# A minibinder against LYR motif-containing protein 2

Target, LYR motif-containing protein 2 from Kickxellaceae: MHCTLRLATIAATKPPPLSFQQFIQRGKVIAMYRKYMRLTKRIPDKNDKREMRQWIRGDFDRYRSETDAQKIEVLLAQATRQYKEMESGMFSML

Starting binder, 71 residues: NSNSGSRSLIMKFFLAIKVLNYYLFSIEYMSKEEIRKEIRSGLSKFFSKEEVEKVMEYESVEDMIKAVLSL

Co-folded model of the target and the binder:
């Protein structure tokens, strides 16, 4: 049957001290990062594309060490606004 | 400078947006001197030293953005 459930119950019952909201927030950050990577595919020059991706990655890495959930939400909103500006401007040039 | 002369409008626009967002959103984590150093470093990957210094001579972010778009 399901012996693992009984062993987990016996194993001292210490749940991990993690916020499920922090887990969801991490998923949002990763999703936004992926949107930037998709957006930068439109840069025609290979070197420019690589350097812009490195710049964006640096921004996300610099903020990823942030542990304050409210600060992360602010940073995520800022990244989303920047994305929308870049996306909108890119389409107006096509 | 052949690199700056052939730069796509998409790329110039992305660079201008990066400059803008550094000033708007990085001030909580960085001093103005640090922000300007990061912008100079980032633009130097794409433009000549002379072109970057032309941008960095401006104090206001609005003027810097106009300068980037004109490169």
């Amino acid at each position: 049957m399901h012996c693992t459930l009984r062993l987990a119950t016996i194993a001292a019952t210490k749940p991990p001290p993690l916020s499920f909201q922090q887990f969801i927030q991490r998923g949002k950050v990763i999703a936004m990062y992926r949107k930037y990577m998709r957006l930068t595919k439109r840069i025609p020059d290979k070197n420019d594309k690589r350097e812009m991706r490195q710049w964006i990655r640096g921004d996300f890495d610099r903020y990823r060490s942030e542990t304050d959930a409210q600060k992360i939400e602010v940073l995520l909103a800022q990244a989303t606004r920047q994305y929308k500006e870049m996306e909108s401007g890119m389409f107006s040039m096509l | 400078n052949s690199n700056s002369g052939s730069r796509s409008l998409i790329m110039k626009f992305f660079l201008a947006i990066k400059v803008l967002n550094y000033y708007l959103f990085s001030i909580e984590y960085m001093s103005k001197e640090e922000i300007r150093k990061e912008i100079r470093s980032g633009l130097s990957k794409f433009f000549s030293k002379e072109e970057v210094e032309k941008v960095m001579e401006y104090e206001s972010v609005e003027d810097m953005i106009k300068a980037v778009l004109s490169l």

The site is mostly helical. Target residues L39, I43, M52, W55, M86, M90 and M93 form a hydrophobic surface, bordered by polar residues such as D48, E51, D59, Q82 and E85. The binder lays helix 1 along it, with further contacts from the preceding loop and helix 2. All structures and binding effects here are predictions, not experimental findings. Each candidate is built from and compared with the reference, the best design so far, and every replacement is in the binder.

## The contact face of helix 1

The first candidate is I17->R/E28->Q/E38->Y. Binder I17 rests against target Q82, E85 and M86, while neither replaced glutamate has a steady partner. The predicted effect is strongly negative, and no reliable pose emerges. Arginine may fit poorly beside target M86, though the other replacements could contribute.

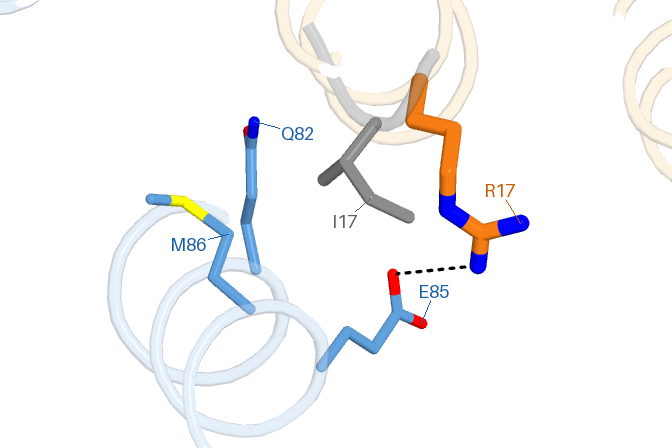
I17->R near target Q82, E85 and M86, with the old side chain gray, the new one orange and target residues blue. Throughout, dashed lines are the polar contacts of just the one model drawn; some don't hold up in repeat predictions, and the text doesn't count them.

F14->Y/N21->A changes a ring lying among target L39, I43, M86 and M90, and an asparagine that touches target Q82 and hydrogen-bonds to E85. This pair also has a large negative predicted effect, leaving the binder's placement uncertain. Burying a hydroxyl and removing a hydrogen bond are both plausible costs.

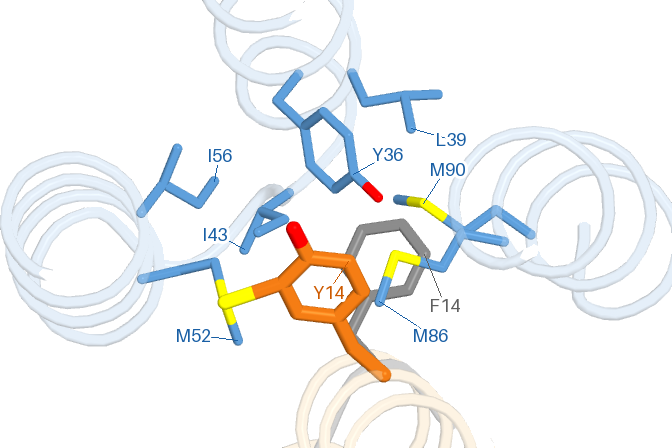
F14->Y among target residues including L39, I43, M86 and M90.

Next comes R7->K/F25->D. Binder R7, in the loop, forms a salt bridge with target D48, and F25 leans on target Q78. The predicted effect is positive, and this becomes the reference. K7 keeps the bridge, while D25 retains the Q78 contact and adds a salt bridge to target R81. Binder N21 also hydrogen-bonds to R81 and L9 reaches target M93, although I10 loses target M90 and K45 loses target E51. The new charge pair is the likeliest benefit, but it is not tested alone.

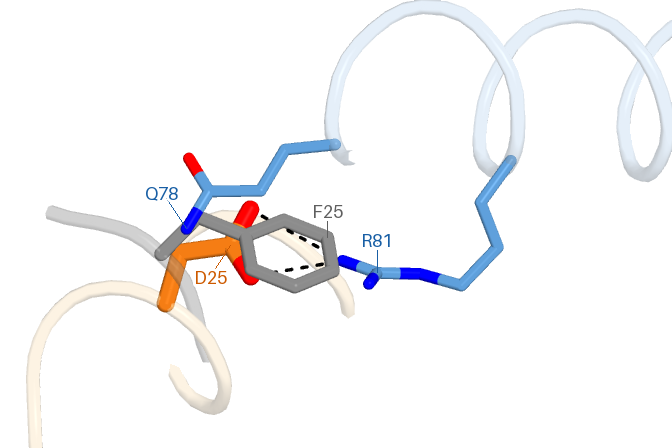
F25->D beside target Q78 and R81.

In I10->L/Y22->F/S26->R, the old isoleucine only grazes target R42 and M93, and the other two residues have no steady contact in the reference. The prediction is positive, so all three replacements carry forward. L10 settles against target R42, M90 and M93, suggesting that leucine's shape reaches this patch better. F22 has no stable partner, R26 lies near the like charge of target R62, and binder F13 loses target E85. Better packing at position 10 may outweigh those drawbacks.

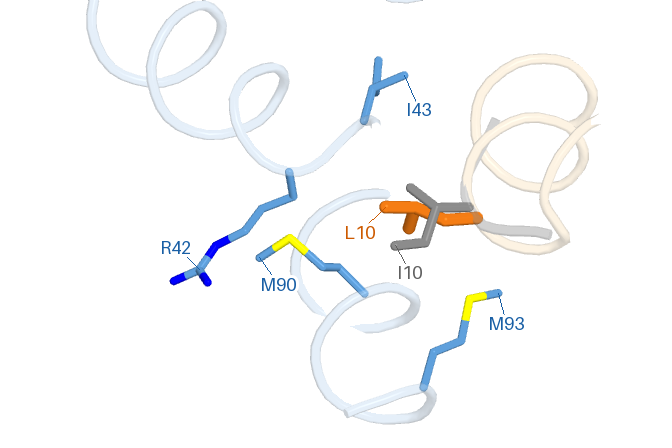
I10->L with target R42, I43, M90 and M93.

## The methionine-rich surface

F13->W/D25->F enlarges the ring lying on target M86, G89 and M93 and removes the aspartate paired with target R81. The result is a sharply negative predicted effect. W13 hydrogen-bonds to the backbone of target E85 and keeps G89 and M93, but leaves M86. F25 touches target Q78 without a salt bridge. Binder N21 loses its bond to target R81 and F14 loses target M90. New contacts from binder F22 to target W55 and from F46 to target D48 apparently cannot compensate.

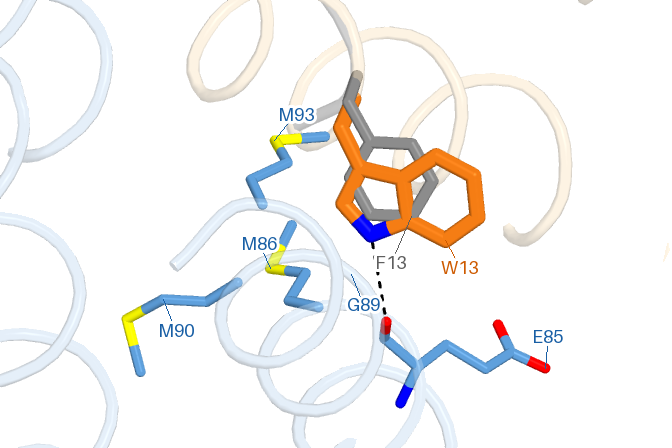
F13->W with target E85, M86, G89, M90 and M93.

M11->L/F13->W/K45->Q combines that ring replacement with changes to M11, which contacts target I43, D48 and M52, and K45, which brushes target E51. Its predicted effect is strongly negative. The binder shifts: L11 meets target D48, E51 and M52, W13 trades target M86 for M90, and Q45 has no steady partner. Binder K7 loses its salt bridge, and F14 moves from target I43 toward M52, W55 and I56. Tryptophan, shared with the previous candidate, may be too bulky here.

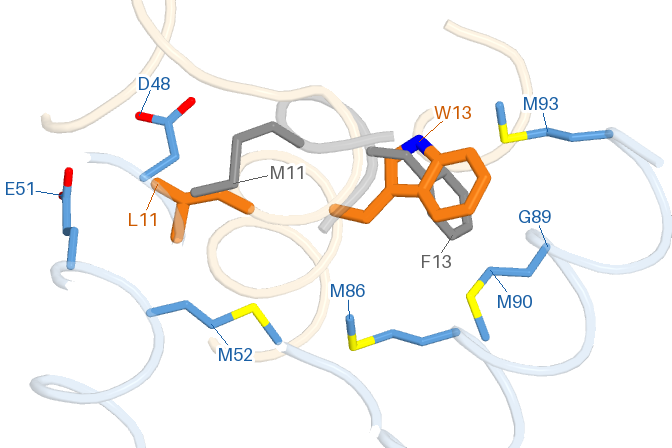
F13->W and M11->L with target residues including D48, M52, M86 and M93.

## Around target W55 and R81

The next candidate is K18->R/N21->D/F46->W. Binder K18 lies across target M52 and W55 and pairs with D59. N21 hydrogen-bonds to target R81 and E85, and F46, on helix 2, contacts target E51 and W55. The predicted effect is heavily negative, with no dependable pose. Aspartate could repel target E85, and the larger side chains could crowd W55.

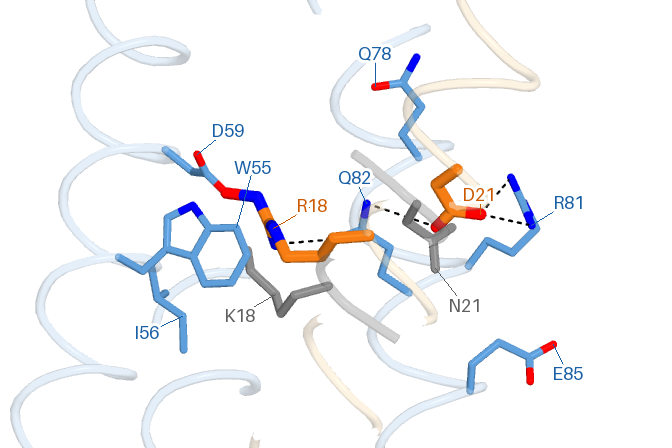
K18->R and N21->D near target W55, D59, R81 and E85.

D25->F/F46->H replaces the partner of target Q78 and R81 along with the ring on target E51 and W55. A large negative effect is predicted, and the binding geometry is unresolved. The candidate gives up both a charge pair and a hydrophobic ring, and either could matter.

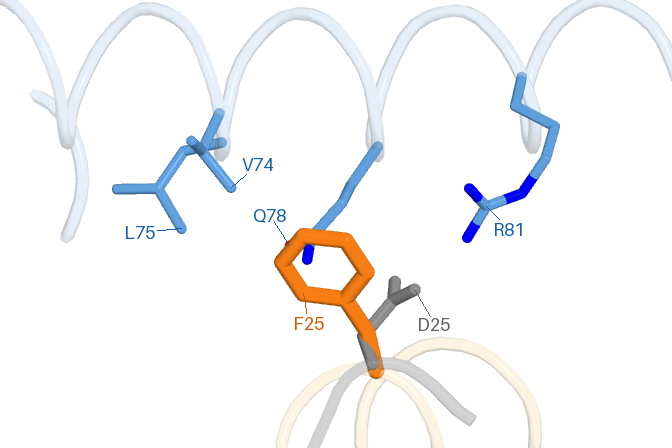
D25->F laid onto the reference pose, near target V74, L75, Q78 and R81.

D25->V/F46->H alters the same contacts, with a smaller hydrophobic residue at position 25. Again the prediction is strongly negative, without a trustworthy pose. Phenylalanine's bulk at 25 therefore seems an insufficient explanation, since both candidates lack the aspartate and carry H46.

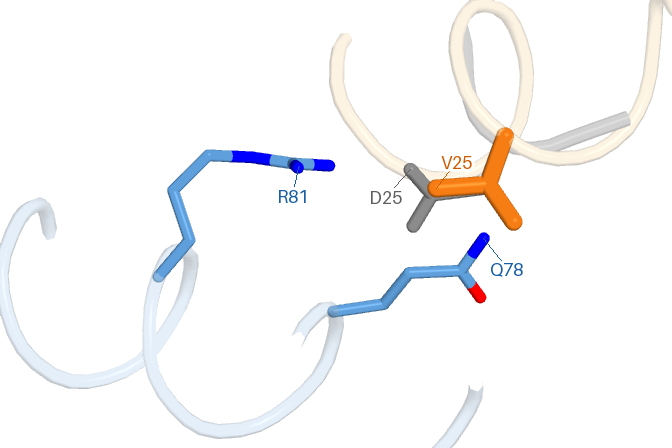
D25->V laid onto the reference pose, beside target Q78 and R81.

## The hydrophobic surface and its acidic border

M11->L/L20->K changes the methionine on target I43, D48 and M52 and a leucine with no lasting target contact. Here the predicted effect is positive, making this the reference. L11 keeps target I43 and D48, and K20 forms a salt bridge with target E85. Binder K18 gains target M86, and F46 gains target D48. The added charge pair probably helps. L11 is at least tolerated here, which suggests that its companions caused the earlier setback.

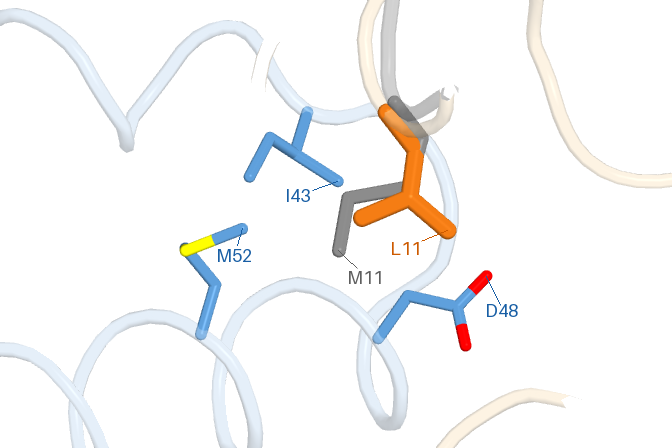
M11->L with target I43, D48 and M52.

F13->W/F46->H replaces two rings, one on target M86, G89 and M93, the other now on target D48, E51, M52 and W55. The predicted effect is markedly negative, and the binder cannot be placed with confidence. Both replacements appear in earlier setbacks, consistent with a preference for phenylalanine at each position.

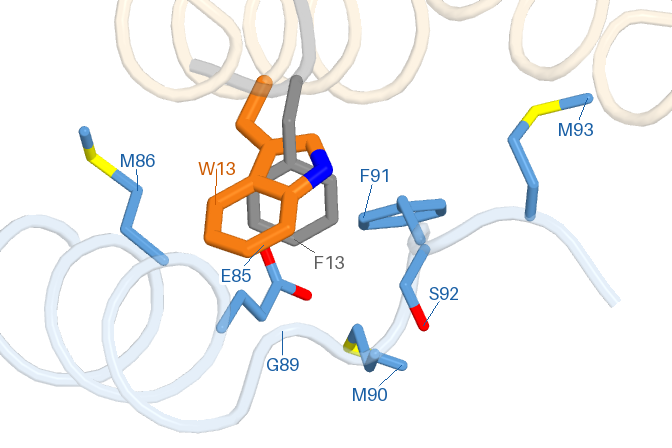
F13->W beside target residues including M86, G89, M90 and M93.

In L9->P/K45->Q/F46->H, that helix 2 ring changes alongside L9, which touches target M93, and K45, which touches target E51. The prediction comes out strongly negative. H46 hydrogen-bonds to target E51 but loses the ring's broad packing. P9 scarcely reaches M93, Q45 has no steady contact, and binder K7 loses target D48. A hydrogen bond seems a poor exchange for that packing, and proline may also disturb the start of helix 1.

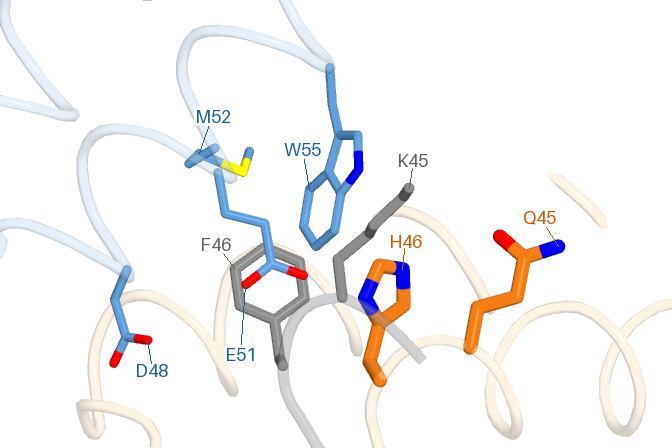
F46->H and K45->Q with target D48, E51, M52 and W55.

L11->S/K20->H changes the leucine on target I43 and D48 and the lysine paired with target E85. Together they have a large negative predicted effect. S11 touches and hydrogen-bonds to D48 but no longer reaches I43, while H20 has no stable partner. Lost hydrophobic coverage and the missing salt bridge likely outweigh the new bond.

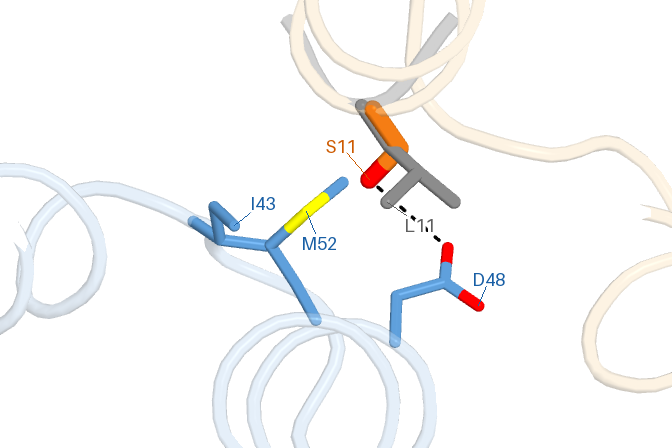
L11->S with target I43, D48 and M52.

S8->V/K18->Y/F46->H involves the loop serine on target P44, the lysine spanning target M52, W55, M86 and D59, and the helix 2 ring beside target W55. The predicted effect is strongly negative. With no reliable pose, contacts cannot explain it, although tyrosine cannot reproduce the salt bridge to D59.

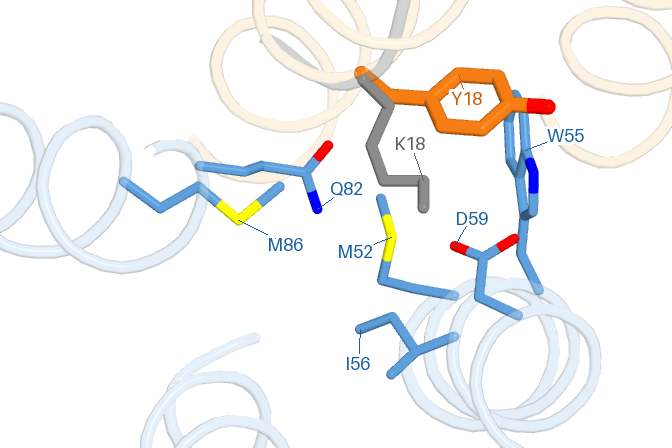
K18->Y laid onto the reference pose, near target M52, W55, D59 and M86.

## Around target Q82 and E85

K20->L/N21->R/K45->R changes both polar partners of target E85, with N21 also touching target Q82, plus the lysine on target E51. A steeply negative effect is predicted. R21 contacts target Q78, while L20 and R45 find no steady partners. The pose shifts, and the binder loop loses its bridge to target D48 and its contact with P44. The interactions with E85 may help keep helix 1 in register.

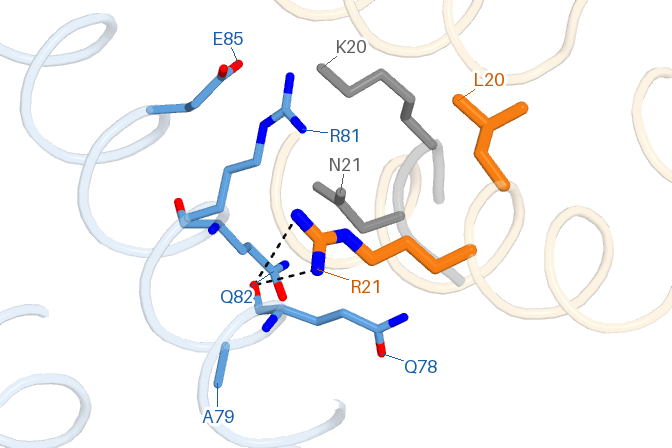
N21->R and K20->L near target Q78, R81, Q82 and E85.

L9->P/L15->F/N21->S replaces the leucine on target M93, the leucine on target M52 and W55, and the asparagine on target Q82 and E85. Its predicted effect is strongly negative. F15 keeps only W55, while P9 and S21 make glancing contacts. The binder loop rearranges, with K7 pairing with target E51 instead of D48, and S8 leaving target P44 to hydrogen-bond to D48. Serine may be too short for asparagine's role, but all three positions lose contact.

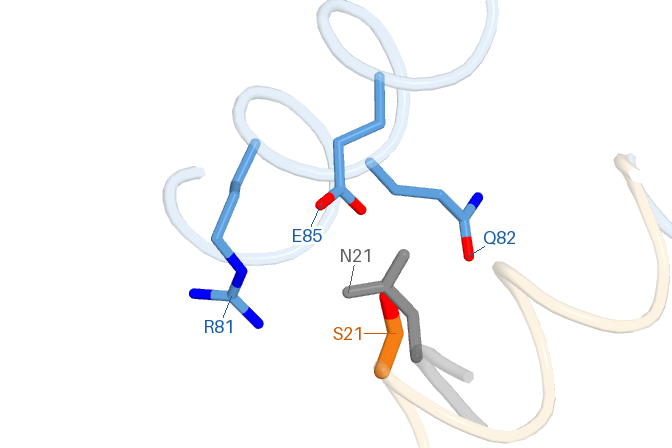
N21->S with target R81, Q82 and E85.

## The whole interface

The best design is the reference established by M11->L/L20->K. It carries R7->K/I10->L/M11->L/L20->K/Y22->F/F25->D/S26->R, with a strongly positive predicted effect relative to the start and a confidently modelled interface.

Final binder: NSNSGSKSLLLKFFLAIKVKNFYLDRIEYMSKEEIRKEIRSGLSKFFSKEEVEKVMEYESVEDMIKAVLSL

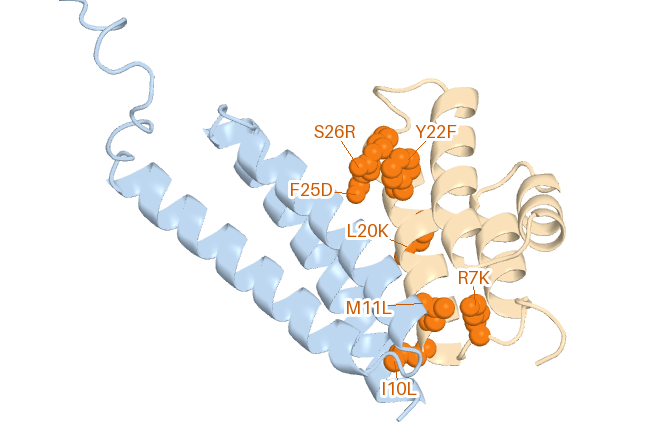
The final complex, with the target pale blue, the binder pale orange and side chains that differ from the start as orange spheres.

The predictions favor a hydrophobic face on binder helix 1: leucines at 9, 10, 11 and 15, phenylalanines at 13 and 14, and isoleucine at 17. These cover the target's methionines, L39, I43 and W55, while binder F46 adds packing from helix 2. Around that face, they favor complementary polar partners: binder K7 for target D48, K18 for target D59, K20 and N21 for target E85, and D25 for target R81. Binder F22 and R26 are carried along without evidence of a benefit of their own.

Because replacements always come in groups, the cautions are inferences. The predictions disfavor candidates that put polar groups into the hydrophobic contacts (binder S11, Y14, R17 or H46), enlarge well-fitted side chains (W13, F15 or W46), place proline at 9, or give up the polar pairings at 18, 20, 21 and 25.